# Changing a minibinder against a DUF3576 domain

The target is a DUF3576 domain-containing protein from Paracoccaceae.

Target sequence: MKMLFKHPLRFAPILALALAGCSGGLFKRADPNTLEPEGGYIEARIDSRTLVDSVTAISLSRTPGGLIVRATGLPPTQGYWDVGLARDRSDDVPNGTRRYRFVGRPPVDVSGNPIPATVGTATSRQVDAAVFIPDTELNELRQIIIVGAQGSRTARR

Starting binder: SKKDVKEFIRPFSYPIKILKTYSKKKKSKSFKIFNQILKLLAEFAEKKDEGREKIREKLIDLLRKLASKAKDNSSVIEAVQILKSYVRNN

The two are predicted to dock like this:
Amino acid sequence: MKMLFKHPLRFAPILALALAGCSGGLFKRADPNTLEPEGGYIEARIDSRTLVDSVTAISLSRTPGGLIVRATGLPPTQGYWDVGLARDRSDDVPNGTRRYRFVGRPPVDVSGNPIPATVGTATSRQVDAAVFIPDTELNELRQIIIVGAQGSRTARR
Amino acid sequence: SKKDVKEFIRPFSYPIKILKTYSKKKKSKSFKIFNQILKLLAEFAEKKDEGREKIREKLIDLLRKLASKAKDNSSVIEAVQILKSYVRNN
Repeated sequence: MKMLFKHPLRFAPILALALAGCSGGLFKRADPNTLEPEGGYIEARIDSRTLVDSVTAISLSRTPGGLIVRATGLPPTQGYWDVGLARDRSDDVPNGTRRYRFVGRPPVDVSGNPIPATVGTATSRQVDAAVFIPDTELNELRQIIIVGAQGSRTARR
Repeated sequence: SKKDVKEFIRPFSYPIKILKTYSKKKKSKSFKIFNQILKLLAEFAEKKDEGREKIREKLIDLLRKLASKAKDNSSVIEAVQILKSYVRNN
């Protein structure tokens, strides 16, 4: 019976349980090779990218078929890559809200090891990211929150 | 099947149309990459949870390849970001 010790880890990265907005996706798995009792568990999918420091702008644009959410973020250094808005489906997200984490990867060498990065200017560090929300998902959406390491920014529609 | 692809693509028609328009105007290599992306997006939409993992990484790689060919086209870069975010968020 190891479900209690697994819960703290799941609370921090519970995004996989909320992948399709499906709560209660808990399932049982009988695995004779584990040290666990008969209980099941749900594997959480973790976005391992790093929060940018701050979110400096959000804009919302209507396009055919939906809404583009654009954000500008400020990482701690130049060279951040693979940036994106990672959907946060935690249970504490209010109704009518979509919450995203503004994430990216710090610069790395060809082997994947971190390399020193220049702080530069704010302009030289800025990164942009976007998500698209189809019309079929807009009916009850009232606000978008985009989270950085040092704070969040909210856009209302 | 084409029906399954159409039903997935309809809500994301905006970013997909941008990629299609760009890829058709370029040489056949970009269009081949675009068609692979469409096929894998349809498979991604059909599968649930565990079936998506290998498809996710391959989709992200293909989307990155298409973006690298279009590095000066901000609309294509944005459409790629949108689709990568969809794949990662689901």

All structures and binding outcomes here come from prediction, and none is measured.

## N89L

Does N89L compromise predicted binding relative to the reference, the best design so far and initially the starting binder? Yes, severely.

In binder helix 4, N89 hydrogen-bonds to the backbone of target L85 and R87 and rests against A86 and R87. The leucine candidate has no reliable placement on the target, plausibly because its side chain cannot form these bonds.

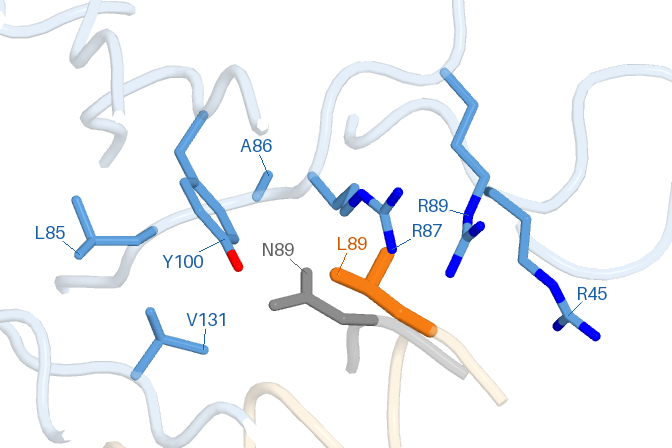
N89L near target L85, A86 and R87, with the old side chain gray, the new one orange and target residues blue. In every panel, a dashed line is a polar contact in that particular model; the text counts only contacts that most of the models share.

## P11F + F12L + R88Q

Is the P11F + F12L + R88Q candidate expected to bind more strongly than the reference, or more weakly? More weakly.

In helix 1, F11 keeps proline's contact with target P134, but L12 loses phenylalanine's hold on target F132 and P134. In helix 4, Q88 hydrogen-bonds to target R49 but gives up arginine's salt bridge to target D82. The binder also shifts, and no single change can be blamed.

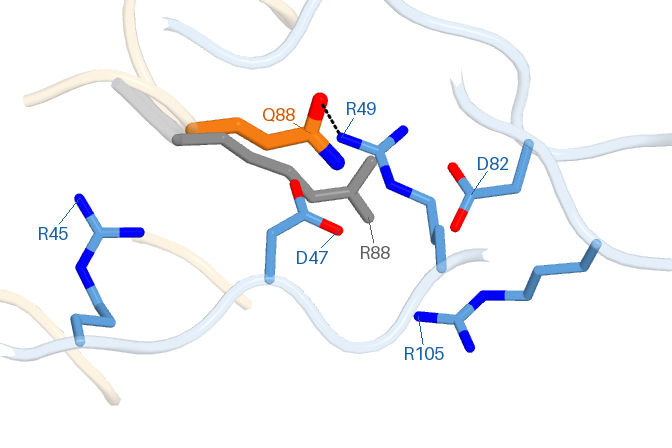
R88Q near target R45, R49 and D82.

## I82A

What would you expect I82A to do to binding, if anything? Probably weaken it greatly.

Binder I82, in helix 4, lies against target strand residues A130, V131 and F132. With alanine, the model finds no convincing bound arrangement. A methyl group is probably too small to cover this hydrophobic patch.

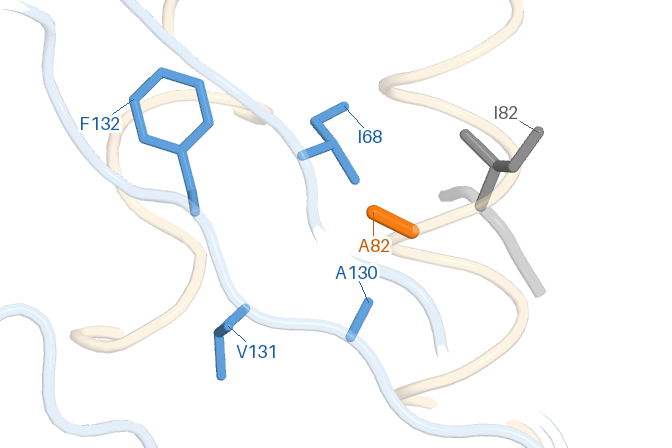
I82A beside target A130, V131 and F132.

## E78S

Does E78S weaken or strengthen predicted binding? It weakens it sharply.

Binder E78, also in helix 4, forms a salt bridge with target R70 and leans on R70 and A130. Serine is short and uncharged, which may explain why this candidate cannot be placed with confidence.

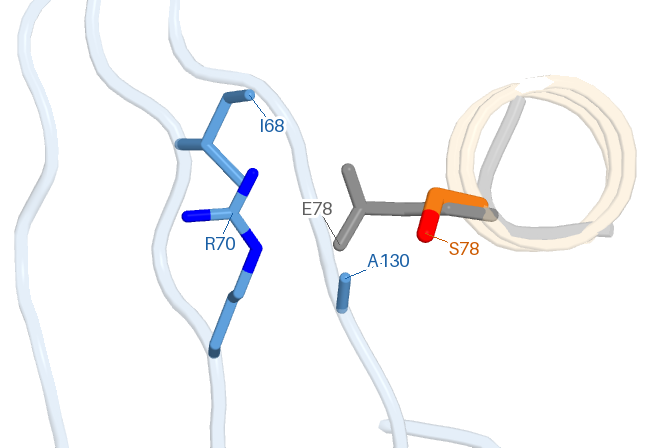
E78S near target I68, R70 and A130.

## R88F

What is the computed verdict on R88F? Unfavorable: weaker binding.

Phenylalanine keeps the backbone hydrogen bond to target R45 and the contact with R49. It removes a positive charge near target R49 and R105, but also the salt bridge to target D82. The ring apparently offers too little in return at this charged site.

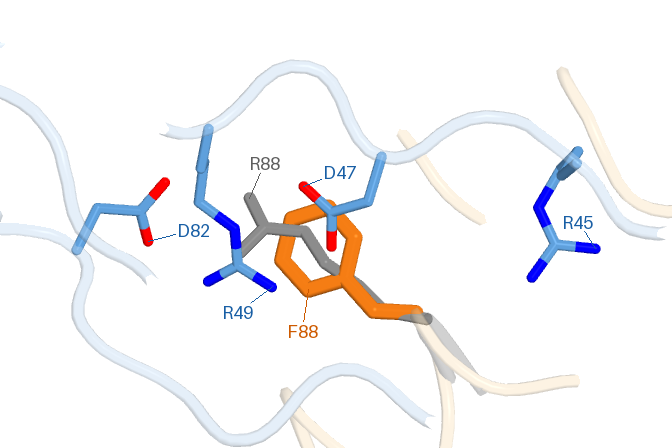
R88F near target R45, R49 and D82.

## P15E

Does P15E compromise modelled binding relative to the reference? Yes, drastically.

Binder P15, in helix 1, has no persistent target contact here, yet glutamate leaves the complex unresolved. The contacts do not explain this; proline may help shape the neighboring backbone.

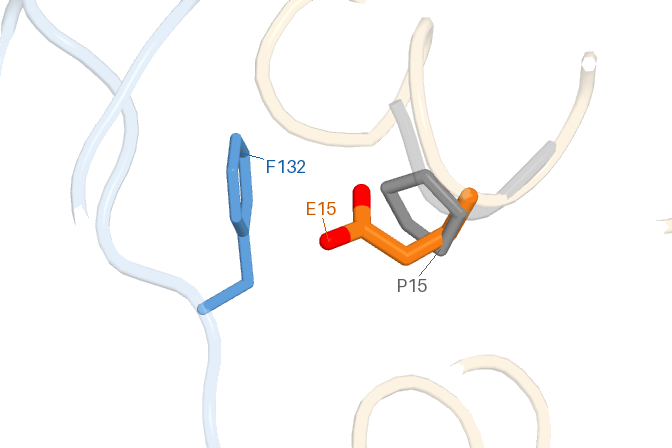
P15E near target F132.

## F12W

Which better describes the F12W candidate in the predictions, a stronger binder or a weaker one? A stronger binder, and it becomes the reference.

Binder W12 meets the same target residues as phenylalanine, F132 and P134. Its larger ring probably covers these nonpolar side chains more fully.

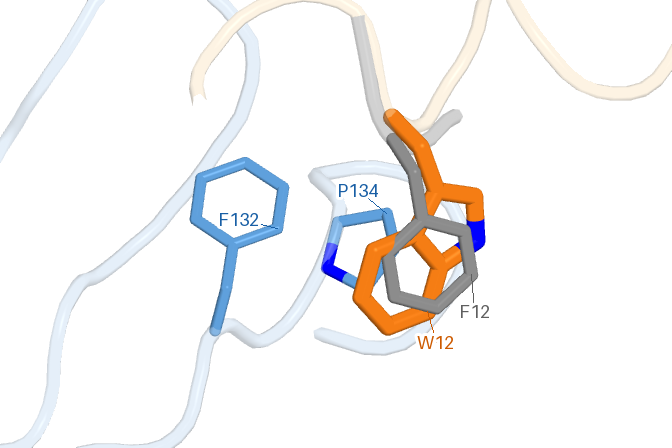
F12W beside target F132 and P134.

## E78D

What effect on binding would you expect from E78D? It probably weakens it, so the reference keeps E78.

Aspartate retains the salt bridge to target R70 but loses the snug fit against R70 and A130. Binder Q81 also loses its hydrogen bond to target A130, while binder S85 gains one. Together with E78S, this suggests that reach matters as well as charge.

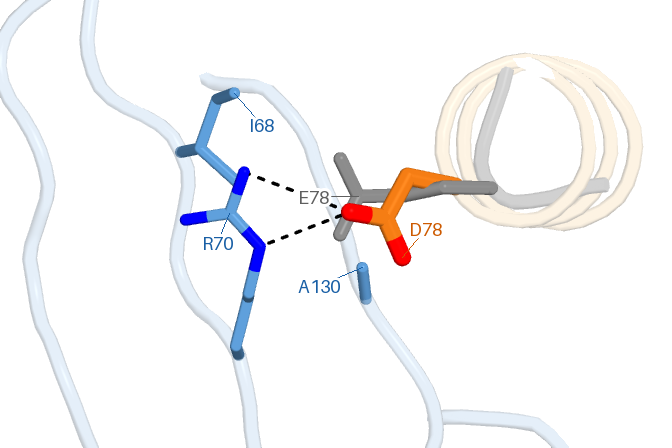
E78D near target R70 and A130.

## S74R

Does S74R weaken or strengthen binding in the model? Neither; it holds about steady, and the change is not kept.

Although the binder shifts, neither serine nor arginine at this helix 4 position engages the target consistently.

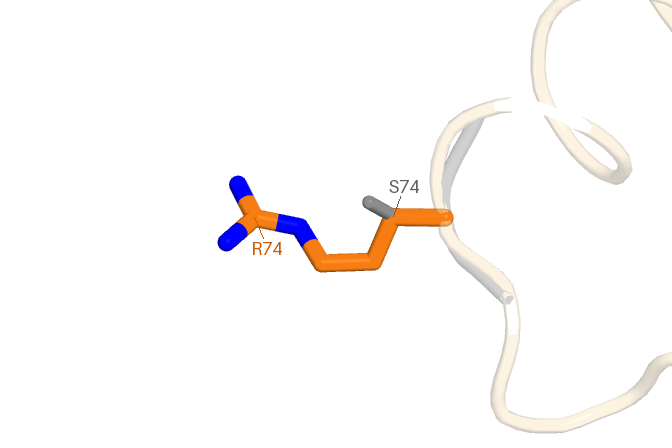
S74R, with no target residue close enough to draw.

## K2G

What is the predicted verdict on K2G? Indifferent: no real change, and the reference stays.

At the start of binder helix 1, neither lysine nor glycine makes lasting target contact. A new contact between binder E53 and target R45 brings no evident benefit.

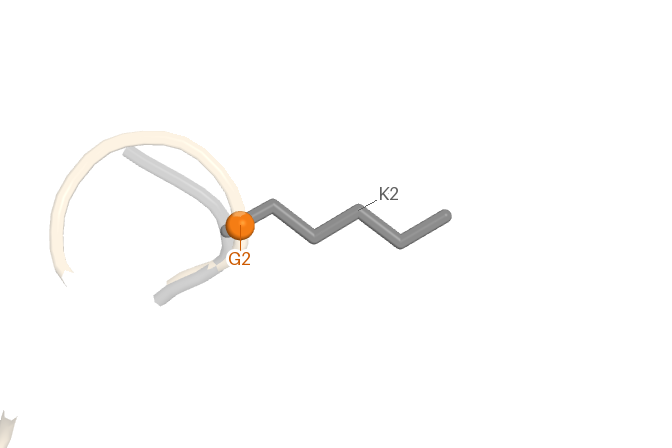
K2G, with no target residue close enough to draw.

## I82A

Does I82A compromise predicted binding now that the reference carries W12? Yes, heavily.

Alanine retains only target F132 among isoleucine's partners, losing A130 and V131. The binder shifts, and its Q81 loses hydrogen bonds to the backbone of target D128 and A130. Isoleucine seems to seat helix 4 on this strand in both backgrounds.

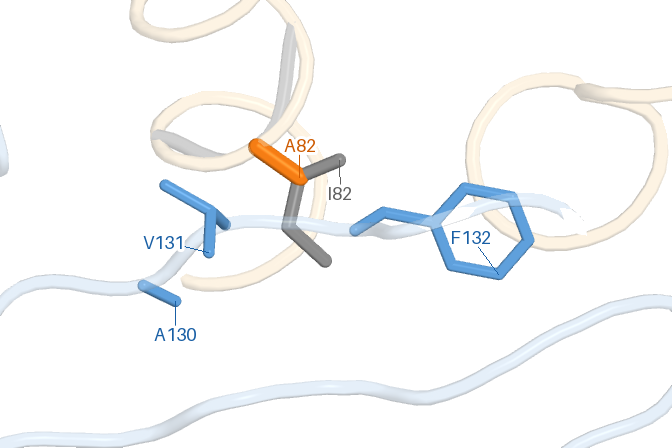
I82A near target A130, V131 and F132.

## Y14S + V87Y + N90G

Is Y14S + V87Y + N90G modelled as a stronger binder than the reference, or a weaker one? A far weaker one.

In the reference, Y14 in helix 1 covers target T63, I68 and F132. Binder V87 only grazes target R45, and the terminal N90 hydrogen-bonds to target R89. The candidate has no dependable docking arrangement. Losing the tyrosine ring is a plausible cause, but the three effects cannot be separated.

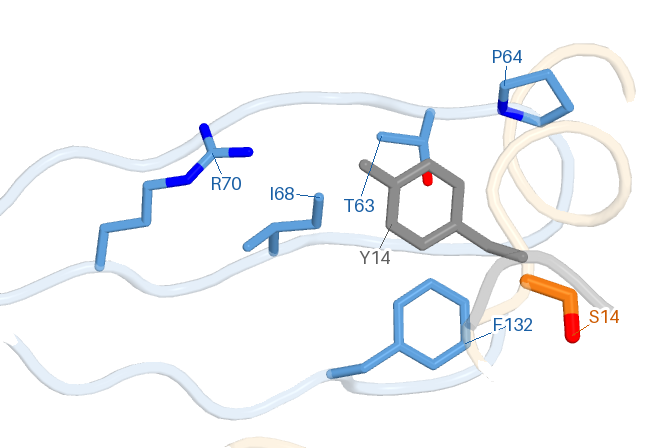
Y14S near target T63, I68 and F132.

## Y14L

What, if anything, should Y14L do to binding strength? It is predicted to lower it.

Leucine just brushes target T63 and I68 and misses F132. Binder P15, which touches target F132 in the current reference, loses that contact too. Hydrophobicity alone seems insufficient where a broad ring spans the patch.

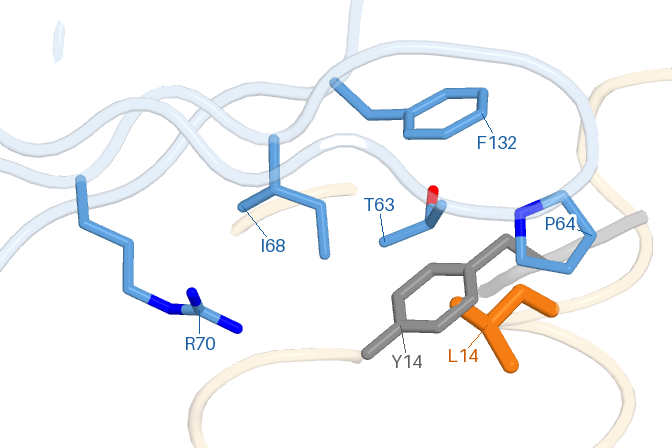
Y14L near target T63, I68 and F132.

## R56K + E78F + Q81M

Does R56K + E78F + Q81M weaken or strengthen computed binding? It weakens it greatly.

In helix 3, K56 remains near the like-charged target R45 but loses arginine's direct contact with it. Binder F78 lies against target I68 and A130, without the R70 salt bridge. Binder M81 trades hydrogen bonds to the backbone of target D128 and A130 for nonpolar contact. The earlier results at position 78 make F78 a suspect, though it is not isolated here.

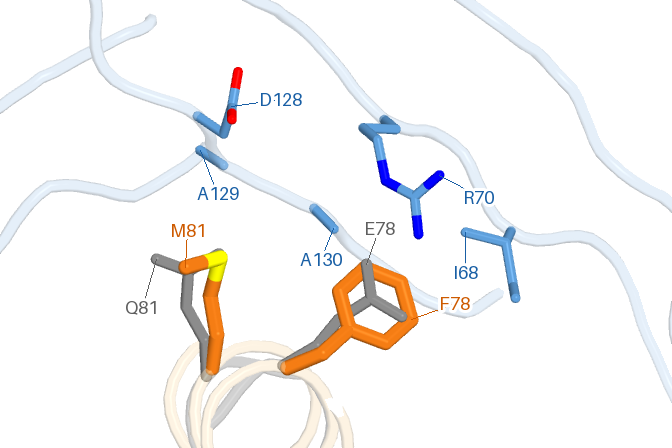
E78F and Q81M near target I68, R70, D128 and A130.

## I9E + P11E + R88E

What is the modelled verdict on I9E + P11E + R88E? Favorable: stronger binding, and all three changes enter the reference.

Binder position 9, in helix 1, has no stable target contact before or after. Binder E11 keeps the contact with target P134 and adds a hydrogen bond to T136, despite the nearby negative E137. Binder E88 turns repulsion from target R49 into a salt bridge, though it now faces like charge at target D82. Binder Y14 also gains a hydrogen bond to target R70.

Pairing with R49 could explain why glutamate fares differently from glutamine or phenylalanine at position 88, but the credit belongs to the set.

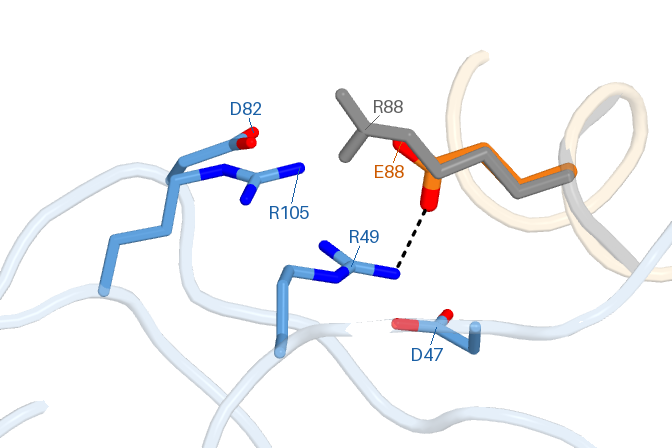
R88E near target R49, D82 and R105.

## Q81M

Does Q81M alone compromise predicted binding relative to the reference? No, it roughly matches it, and Q81 stays.

Methionine rests against target D128 and A129, giving up glutamine's hydrogen bonds to the backbone of D128 and A130. Those bonds appear replaceable here, which points toward the other changes in R56K + E78F + Q81M as the source of that loss.

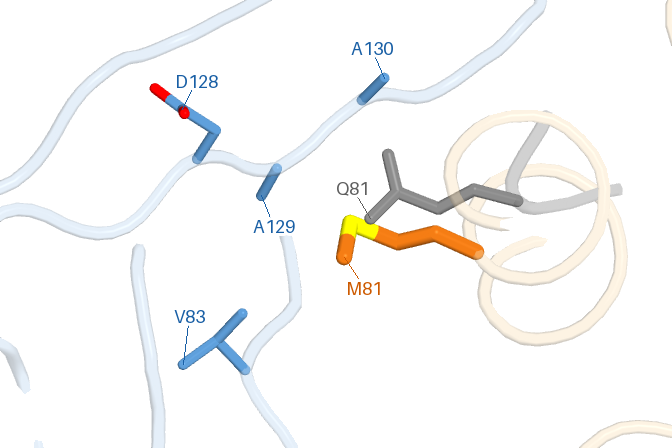
Q81M near target D128, A129 and A130.

## What the predictions favor

The best design carries I9E + P11E + F12W + R88E. Its interface is modelled with confidence, and its predicted binding is far better than the starting binder's.

Final binder: SKKDVKEFEREWSYPIKILKTYSKKKKSKSFKIFNQILKLLAEFAEKKDEGREKIREKLIDLLRKLASKAKDNSSVIEAVQILKSYVENN

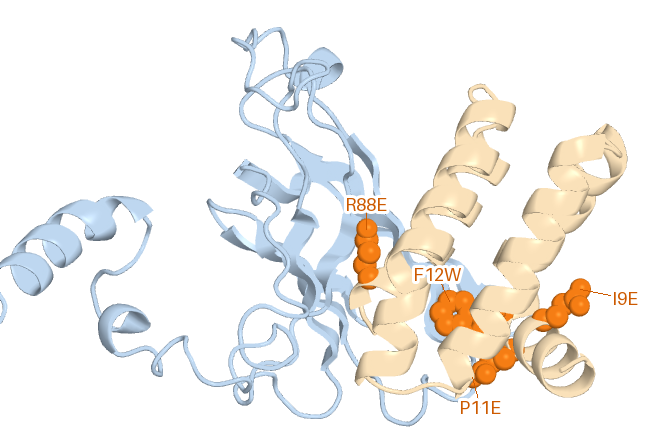
The final complex, with the target pale blue, the binder pale orange and side chains that differ from the start as orange spheres.

The predictions favor broad coverage of the target's nonpolar strand surface. In binder helix 1, that means tryptophan at 12 against target F132 and P134, and tyrosine at 14 across target T63, I68 and F132. In helix 4, it means a bulky hydrophobic residue like I82 over target A130 to F132.

Polar anchors complete the interface: binder E78 needs the charge and length to pair with target R70, and binder N89 supplies hydrogen bonds to the backbone of target L85 and R87. Glutamates at binder 11 and 88, facing target T136 and R49, are favored as part of a set with E9. Binder positions 2, 74 and 81 tolerate the changes tried.

The predictions argue against shrinking binder 14, 78 or 82, putting leucine at 89 or phenylalanine at 88, and replacing P15 with glutamate.